# Mutations in a nanobody directed at Candida MAM33

A phenylalanine projects from a strand of the Candida mitochondrial acidic protein MAM33, presenting an aromatic ring on a surface rich in acidic and polar side chains. The starting nanobody (VHH) gathers its three binding loops, the CDRs, around this ring and rests its framework against a nearby helix. All structures and effects on binding described here are computed, and none has been measured.

Target sequence: MLKSLPTTLRSVSVKRIASQSSRLRSSIALKSTCPRVVVPVLARSFHQTAIAFNQTPESALNEVVKAESKISEAIPNELDQVYQDFLTTSGFEVVSTPGTASVELVKKDAETGNILHVYFDIDEVTDIPTEDLAALESGDLEEEANQLDQLLCNVKILVENPSNNTGLFLNLFLQNTESSFMIDFVNVQDDVKSFIRAIKEENEFIDKFKYQGPKFAELDESLQTEFENYLVAKGIDNELADFIVAFSDFKEESEYRTWLNAVSKFLN

Starting nanobody: EVQLVESGGGLVQPGRSLTLSCAASGFTDRSVFDGWYRQAPGKQRELVAAILLDEPKYRDSVKGRFTISRDNAKNSIYLQMNSLRPEDTALYYCAASQFGKSGLYWGQGTQVTVSS

The predicted pose of the binder on its target:
Amino acid sequence: MLKSLPTTLRSVSVKRIASQSSRLRSSIALKSTCPRVVVPVLARSFHQTAIAFNQTPESALNEVVKAESKISEAIPNELDQVYQDFLTTSGFEVVSTPGTASVELVKKDAETGNILHVYFDIDEVTDIPTEDLAALESGDLEEEANQLDQLLCNVKILVENPSNNTGLFLNLFLQNTESSFMIDFVNVQDDVKSFIRAIKEENEFIDKFKYQGPKFAELDESLQTEFENYLVAKGIDNELADFIVAFSDFKEESEYRTWLNAVSKFLN
Amino acid sequence: EVQLVESGGGLVQPGRSLTLSCAASGFTDRSVFDGWYRQAPGKQRELVAAILLDEPKYRDSVKGRFTISRDNAKNSIYLQMNSLRPEDTALYYCAASQFGKSGLYWGQGTQVTVSS
Repeated sequence: MLKSLPTTLRSVSVKRIASQSSRLRSSIALKSTCPRVVVPVLARSFHQTAIAFNQTPESALNEVVKAESKISEAIPNELDQVYQDFLTTSGFEVVSTPGTASVELVKKDAETGNILHVYFDIDEVTDIPTEDLAALESGDLEEEANQLDQLLCNVKILVENPSNNTGLFLNLFLQNTESSFMIDFVNVQDDVKSFIRAIKEENEFIDKFKYQGPKFAELDESLQTEFENYLVAKGIDNELADFIVAFSDFKEESEYRTWLNAVSKFLN
Repeated sequence: EVQLVESGGGLVQPGRSLTLSCAASGFTDRSVFDGWYRQAPGKQRELVAAILLDEPKYRDSVKGRFTISRDNAKNSIYLQMNSLRPEDTALYYCAASQFGKSGLYWGQGTQVTVSS
């Protein structure tokens, strides 16, 4: 059989180009918990098309880039006051560098003297086929399966004990439909200064040559419960989950605007 | 390079069992979604069993007969199919997501034919 794929896939685009329709999709989808990954948007091949002969390729492309910049700037990109208040109330400070996808939240735990680090990356998401999963008897997803923007975000927690140079590292998933976290694994860092340096310099969270700990889901239920209670007590809760989602959306739009400006500068 | 390779398909009589295997290679991180899809002639591909974050889920028509599992040490995904019926005849594909990566990875499929 027989018919080739369409030669152009105009309804499909890279993640950032699809962002201008984001306001339309919010009424259908549950809140996103992570930066959107454009789901396996069919990568489109390109081929020669009819091009207007009165315009250079650079000029034609730059016109579209400028038009997109105008559309993007017409939509305010601000964190809602509730999320700004969250930073004040929780004591988390945001560490984010323009031009990077990585975000860190840092808080000192006054009761223990430990330093809590929360790491997430607006590009580091895991696609799940929510449409197909909704056809299975799970019972937990009541929405139609044609929502492709439910994502699992990786969130990494480091509880640093600076007095003895150790740390507790927890790898989490953030689910957008529940505004909640799930623990993937827990391990102990016996040289937390070196670990933090590896994170900052190499974006390295996992030493593949070390035991990462037992699978969390297979631990005794009371141990699972008390790790979860421990994290909630440190502020790893649904308010933080909501903040991560909102901040990721905010940062992604900010980086998109920076990217558009960079493309326009190159073309000029 | 990430590859998924299915095996274990074949021709079997109704009521018999098969185990499908999916060998994963090239993954650098843990799988978050593991799934077995099937596509019967003239039909759309459908997910029949999946593991999402260690929780197995099943399509109604295979629940109680099929069991999905993952062996992390062997980096393999299995589908145990018991009490096979002619309507289970299909090309079976494994699919997986990788932690922190976009998109699903797919195998090429293995044929299961249930016929007397």

Numbering is sequential along each chain and follows no antibody scheme. The ring belongs to target Phe173, and every mutation is in the binder.

## Asp54Asn and Lys57Tyr

In CDR2, Asp54 forms a salt bridge with target Lys215, while Lys57 only grazes target Leu133 and Leu136. With both mutated, computed binding goes up, and the pair is carried forward.

Asn54 gives up the salt bridge, and Tyr57 lies against target Leu136 and Leu141. The binder shifts, so that its Asp29 pairs with target Lys156 and its Thr28 makes a backbone hydrogen bond with target Phe205. The gain cannot be assigned to either mutation from this variant.

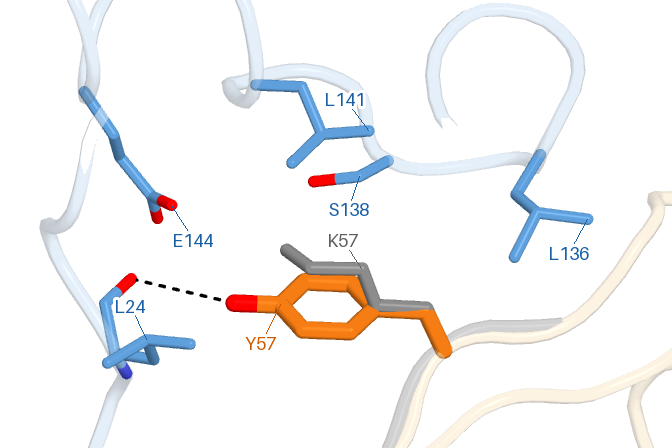
Lys57Tyr near target Leu136 and Leu141, with the old binder laid onto the new pose, the old side chain gray, the new one orange and target residues blue. In every panel, a dashed line is a polar contact in that particular model; some don't hold up in repeat predictions, and the text doesn't count them.

## Arg30Ile and Leu52Ala

Arg30 in CDR1 touches target Phe173 and forms a salt bridge with target Asp184, and Leu52 in CDR2 covers target Ile128. Replacing both is predicted to diminish binding.

In a shifted pose, Ile30 meets target Asn171, Phe185 and Ile206, and Ala52 meets target Leu148. These contacts apparently fail to repay the lost charge pair and leucine packing.

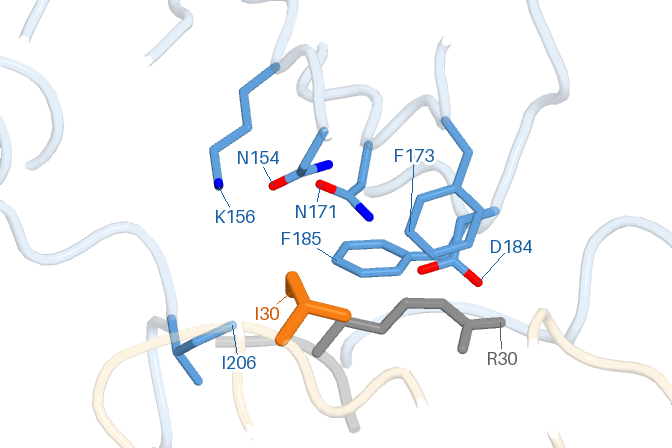
Arg30Ile among target Asn171, Phe173, Asp184, Phe185 and Ile206.

## Phe99Gly and Ser102Asn

In CDR3, Phe99 rests against target Glu124, Asn154 and Phe173, whereas Ser102 just reaches target Val125 and Asp127. Computed binding goes down for the double mutant.

Asn102 remains peripheral, Gly99 only brushes target Thr126 and Asn154, and the pose moves. The likelier cause is the glycine, which leaves no side chain to meet the target's strands.

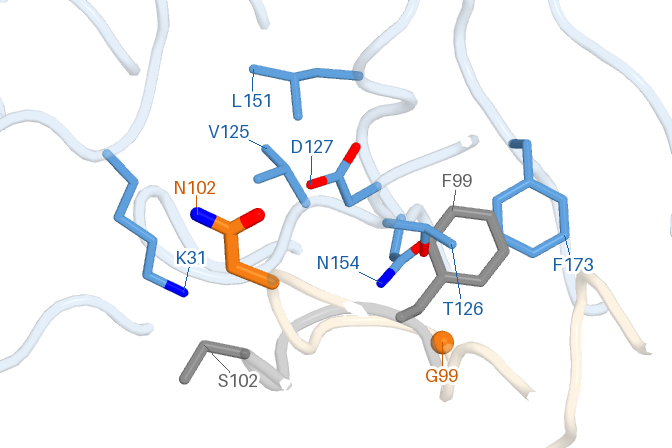
Phe99Gly and Ser102Asn with target Val125, Thr126, Asp127, Asn154 and Phe173.

## Ser97Ile

Ser97 in CDR3 hydrogen-bonds to the backbone of target Asp127. Isoleucine in its place is predicted to diminish binding.

Ile97 gains contact with target Pro129 but has no hydroxyl to keep the bond. Binder Gly103 also loses its hydrogen bond to target Asp127, and binder Val32 leaves target Ile128. In this setting, the new packing seems worth less than what it displaces.

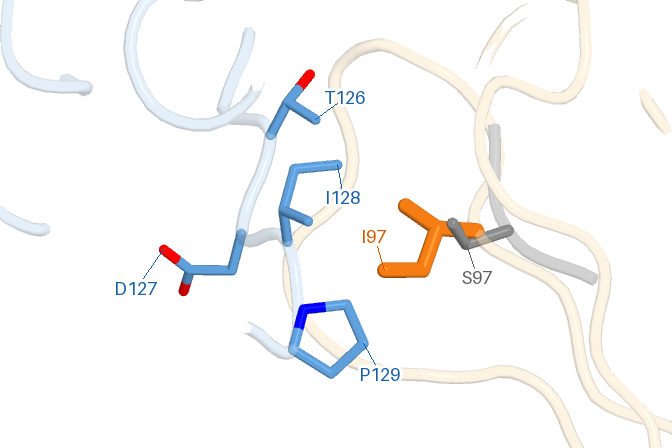
Ser97Ile beside target Thr126, Asp127, Ile128 and Pro129.

## Asp29Gly

Asp29 in CDR1 holds the salt bridge to target Lys156. When it becomes glycine, computed binding goes down.

Gly29 has no stable partner, and the shifted binder loses backbone hydrogen bonds to target Phe205 and Val125. Both the missing charge and a more flexible loop may contribute.

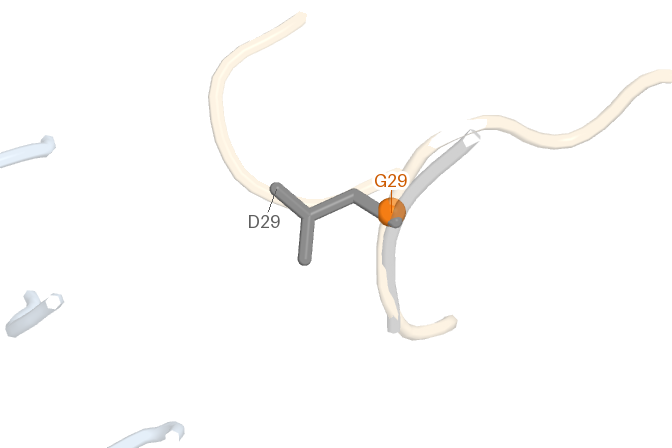
Asp29Gly, with the old binder laid onto the new pose and no target residue close enough to be drawn.

## Leu53Val and Ser97Ile

Leu53 in CDR2 makes only light contact with target Leu152 and Phe173, and Ser97 bonds to the backbone of target Asp127. Together, the mutations are predicted to diminish binding.

Val53 skims target Leu152, Ile97 sits loosely along target residues 126 to 129, and the pose shifts at the expense of backbone hydrogen bonds. Since Ser97Ile is already unfavorable alone, this says little about the valine.

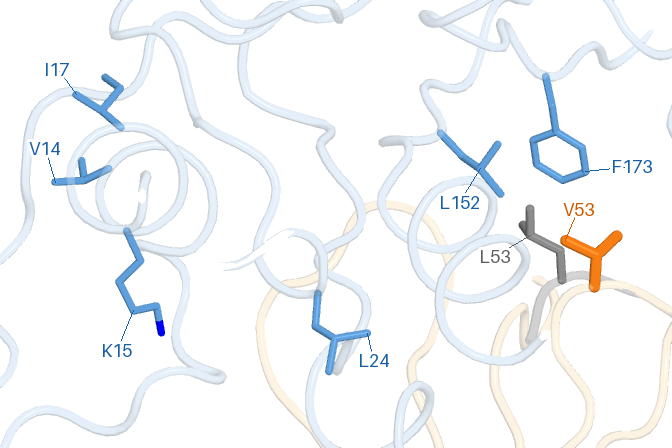
Leu53Val with target residues including Leu152 and Phe173.

## Ser97Ile and Phe99Asn

This variant replaces Ser97, the partner of the target Asp127 backbone, along with Phe99, which lies against target Glu124, Asn154 and Phe173. Computed binding goes up, making this the best design so far.

Asn99 hydrogen-bonds to target Thr126 and Asn154 while still touching Phe173, and Ile97 meets target Pro129. The pose shifts, and binder Asp60 gains a backbone bond to target Leu136 as Asp29 loses its salt bridge. The variant differs from Ser97Ile alone only by Asn99, so the asparagine makes the difference, probably by satisfying polar groups that a phenyl ring cannot. Whether it needs Ile97 beside it is untested.

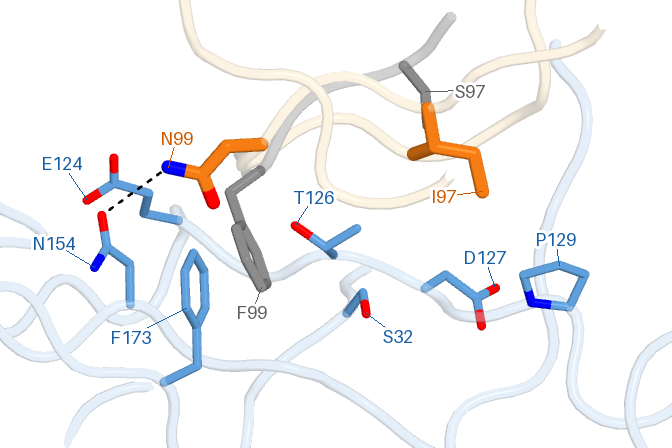
Phe99Asn and Ser97Ile with target Glu124, Thr126, Pro129, Asn154 and Phe173.

## Arg30Ser and Lys101His

Arg30 still pairs with target Asp184, while Lys101 in CDR3 hardly reaches target Val125 and Thr126. The two mutations are predicted to diminish binding greatly.

Ser30 only grazes target Asn171 and Asp184, His101 stays marginal, and the backbone bond to target Leu136 disappears. Loss of the salt bridge is the plausible cause and would also fit Arg30Ile, although neither variant changes the arginine alone.

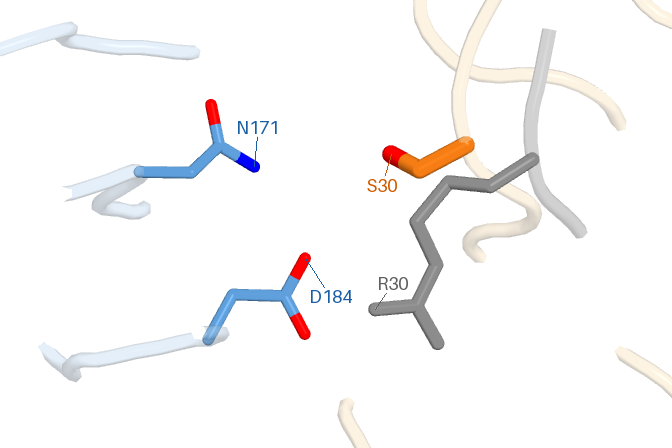
Arg30Ser near target Asn171 and Asp184.

## Gln98Gly and Asn99Leu

Gln98 in CDR3 lightly touches target Thr126, and Asn99 hydrogen-bonds to target Thr126 and Asn154. With glycine and leucine at these positions, computed binding goes down sharply.

Leu99 contacts target Asn154 and Phe173, and the binder moves, gaining contacts with target Glu137. Leucine is close to asparagine in size but lacks its amide, which suggests that hydrogen bonding matters here. Gly98 may also loosen the loop.

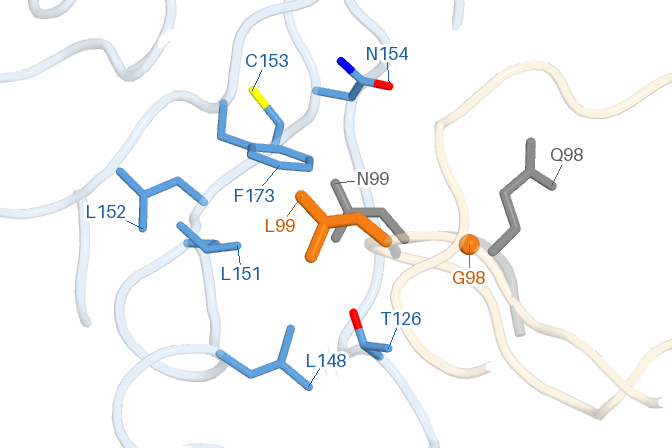
Asn99Leu and Gln98Gly near target Thr126, Asn154 and Phe173, with the old binder laid onto the new pose.

## Leu53Val

In the best design so far, Leu53 nestles against target Leu152, Phe173 and Met182. Shortening it to valine is predicted to boost binding, and the mutation is kept.

Val53 retains target Phe173 and Met182 and releases Leu152. The contacts do not explain the gain, though a compact side chain may fit this hydrophobic patch with less strain.

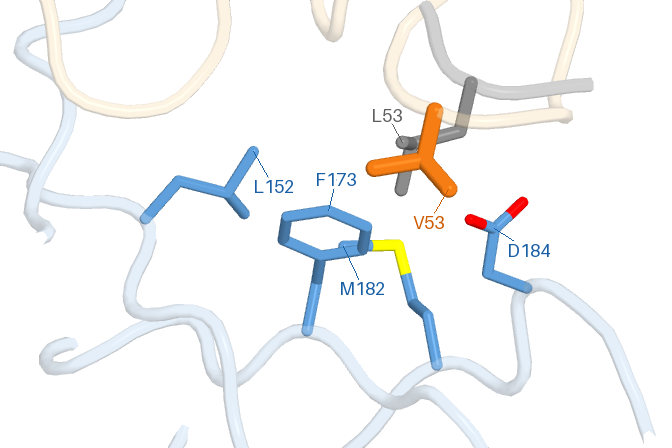
Leu53Val with target Leu152, Phe173, Met182 and Asp184.

## Asp29Ile

Asp29 now lies near the like charge of target Glu124. On its replacement by isoleucine, computed binding goes down by a large margin.

Ile29 finds no lasting contact, the pose shifts, and binder Asn54 loses a hydrogen bond to target Asp184. As glycine is also unfavorable here, aspartate may support the loop's shape or placement even without a salt bridge.

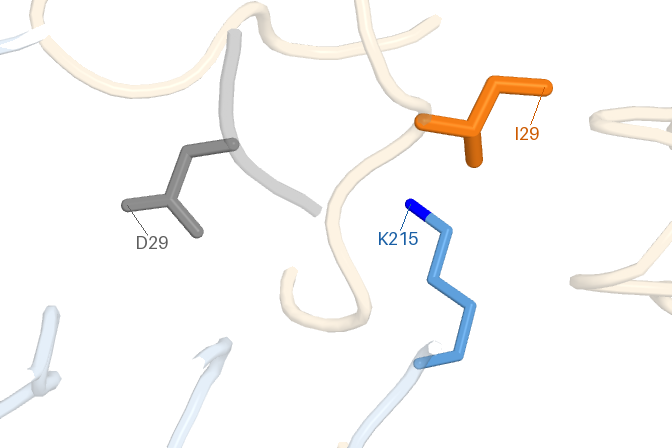
Asp29Ile with target Lys215, the old binder laid onto the new pose.

## Ile97Leu

Ile97 sits against target Thr126 and Pro129. Exchanging it for leucine leaves computed binding essentially unchanged, and isoleucine stays.

Leu97 keeps target Thr126 and trades Pro129 for Ile128, apparently swapping one nonpolar contact for another of similar worth.

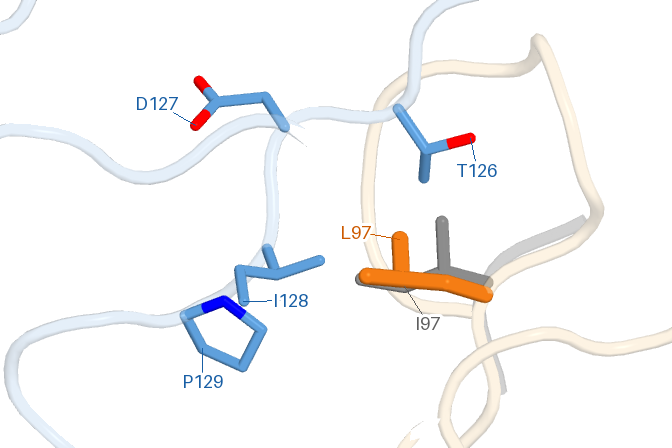
Ile97Leu beside target Thr126, Asp127, Ile128 and Pro129.

## Val32Tyr

Val32 in CDR1 fits among target Thr126, Leu152 and Phe173. Tyrosine here is predicted to diminish binding severely.

Tyr32 keeps only target Phe173, and the displaced binder loses the contact between its Ile97 and target Pro129. The space seems too small for an aromatic ring.

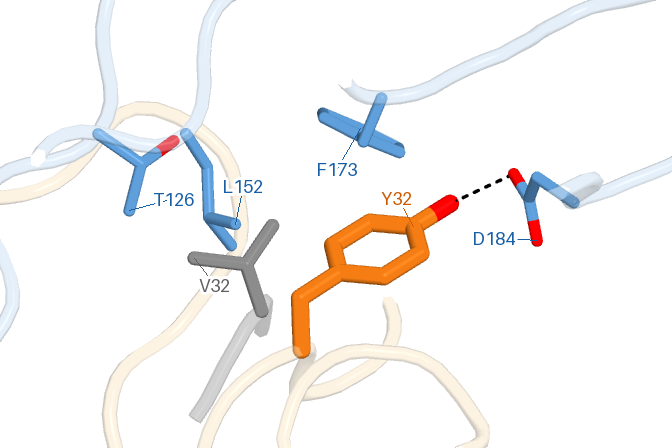
Val32Tyr among target Thr126, Leu152, Phe173 and Asp184.

## Phe33Val and Leu52Ile

Phe33 in CDR1 covers target Pro129 and Leu133, and Leu52 covers target Ile128. Computed binding goes down steeply when both are mutated.

The binder can no longer be placed reliably, so no new contacts can be described. Shrinking the ring and altering the leucine's branching may undo a shared hydrophobic patch, but their effects cannot be separated.

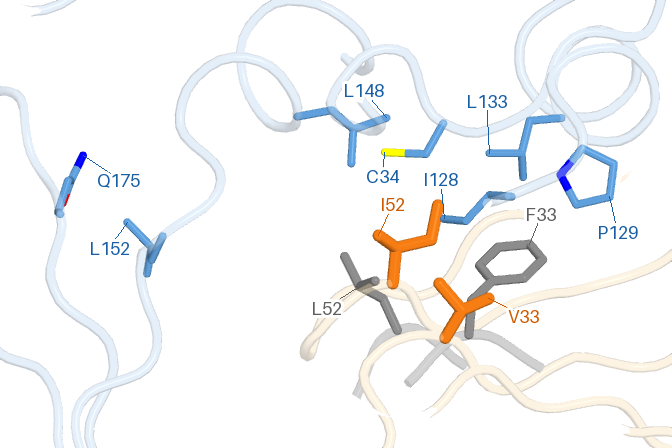
Leu52Ile and Phe33Val with target residues including Ile128, Pro129 and Leu133.

## Tyr57Lys

Tyr57 now makes only glancing contact with target Leu133, Leu136 and Glu137. Restoring the starting lysine is predicted to boost binding, and the mutation is retained.

Lys57 is likewise only loosely in touch with target Leu133 and Leu136, so direct contacts offer no explanation. In the present pose, its positive charge may suit the acidic surroundings better than a little-used ring.

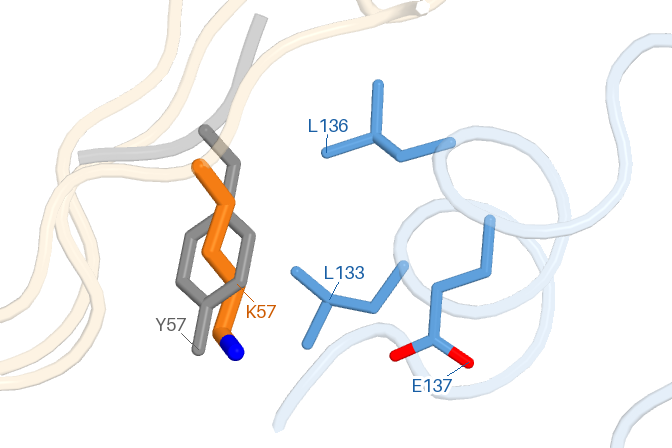
Tyr57Lys near target Leu133, Leu136 and Glu137.

## The resulting design and its interface

The best design overall carries Leu53Val, Asp54Asn, Ser97Ile and Phe99Asn. Its computed binding is far better than that of the start, and its interface is predicted with confidence.

Final nanobody: EVQLVESGGGLVQPGRSLTLSCAASGFTDRSVFDGWYRQAPGKQRELVAAILVNEPKYRDSVKGRFTISRDNAKNSIYLQMNSLRPEDTALYYCAAIQNGKSGLYWGQGTQVTVSS

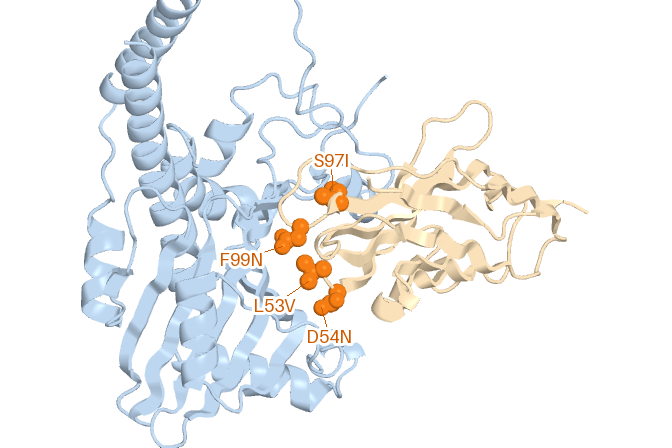
The whole final complex, with the target pale blue, the binder pale orange and the side chains that differ from the start as orange spheres.

The predictions favor compact hydrophobic side chains around target Phe173, with valine at binder positions 32 and 53. Beside them, binder Phe33, Leu52 and Ile97 cover target Ile128, Pro129 and Leu133. Leucine serves equally at position 97, but replacing serine there is favored only in the company of Asn99. Framework Tyr37 and Leu47 meet the helix around target Asp132, although no variant tests them.

Around this core, the predictions favor matched polar groups. Binder Arg30 forms a salt bridge with target Asp184, binder Asn54 hydrogen-bonds to the same aspartate, and binder Asn99 bonds to target Glu124 and Thr126 in the final pose. Asp29 and Lys57 are preferred in the binder despite little direct contact. The changes predicted to be worth avoiding are a bulky ring at position 32 and glycine or isoleucine at 29. On the less direct evidence of paired mutations, the same holds for removing Arg30, placing glycine or leucine at 99, and altering Phe33 and Leu52 together.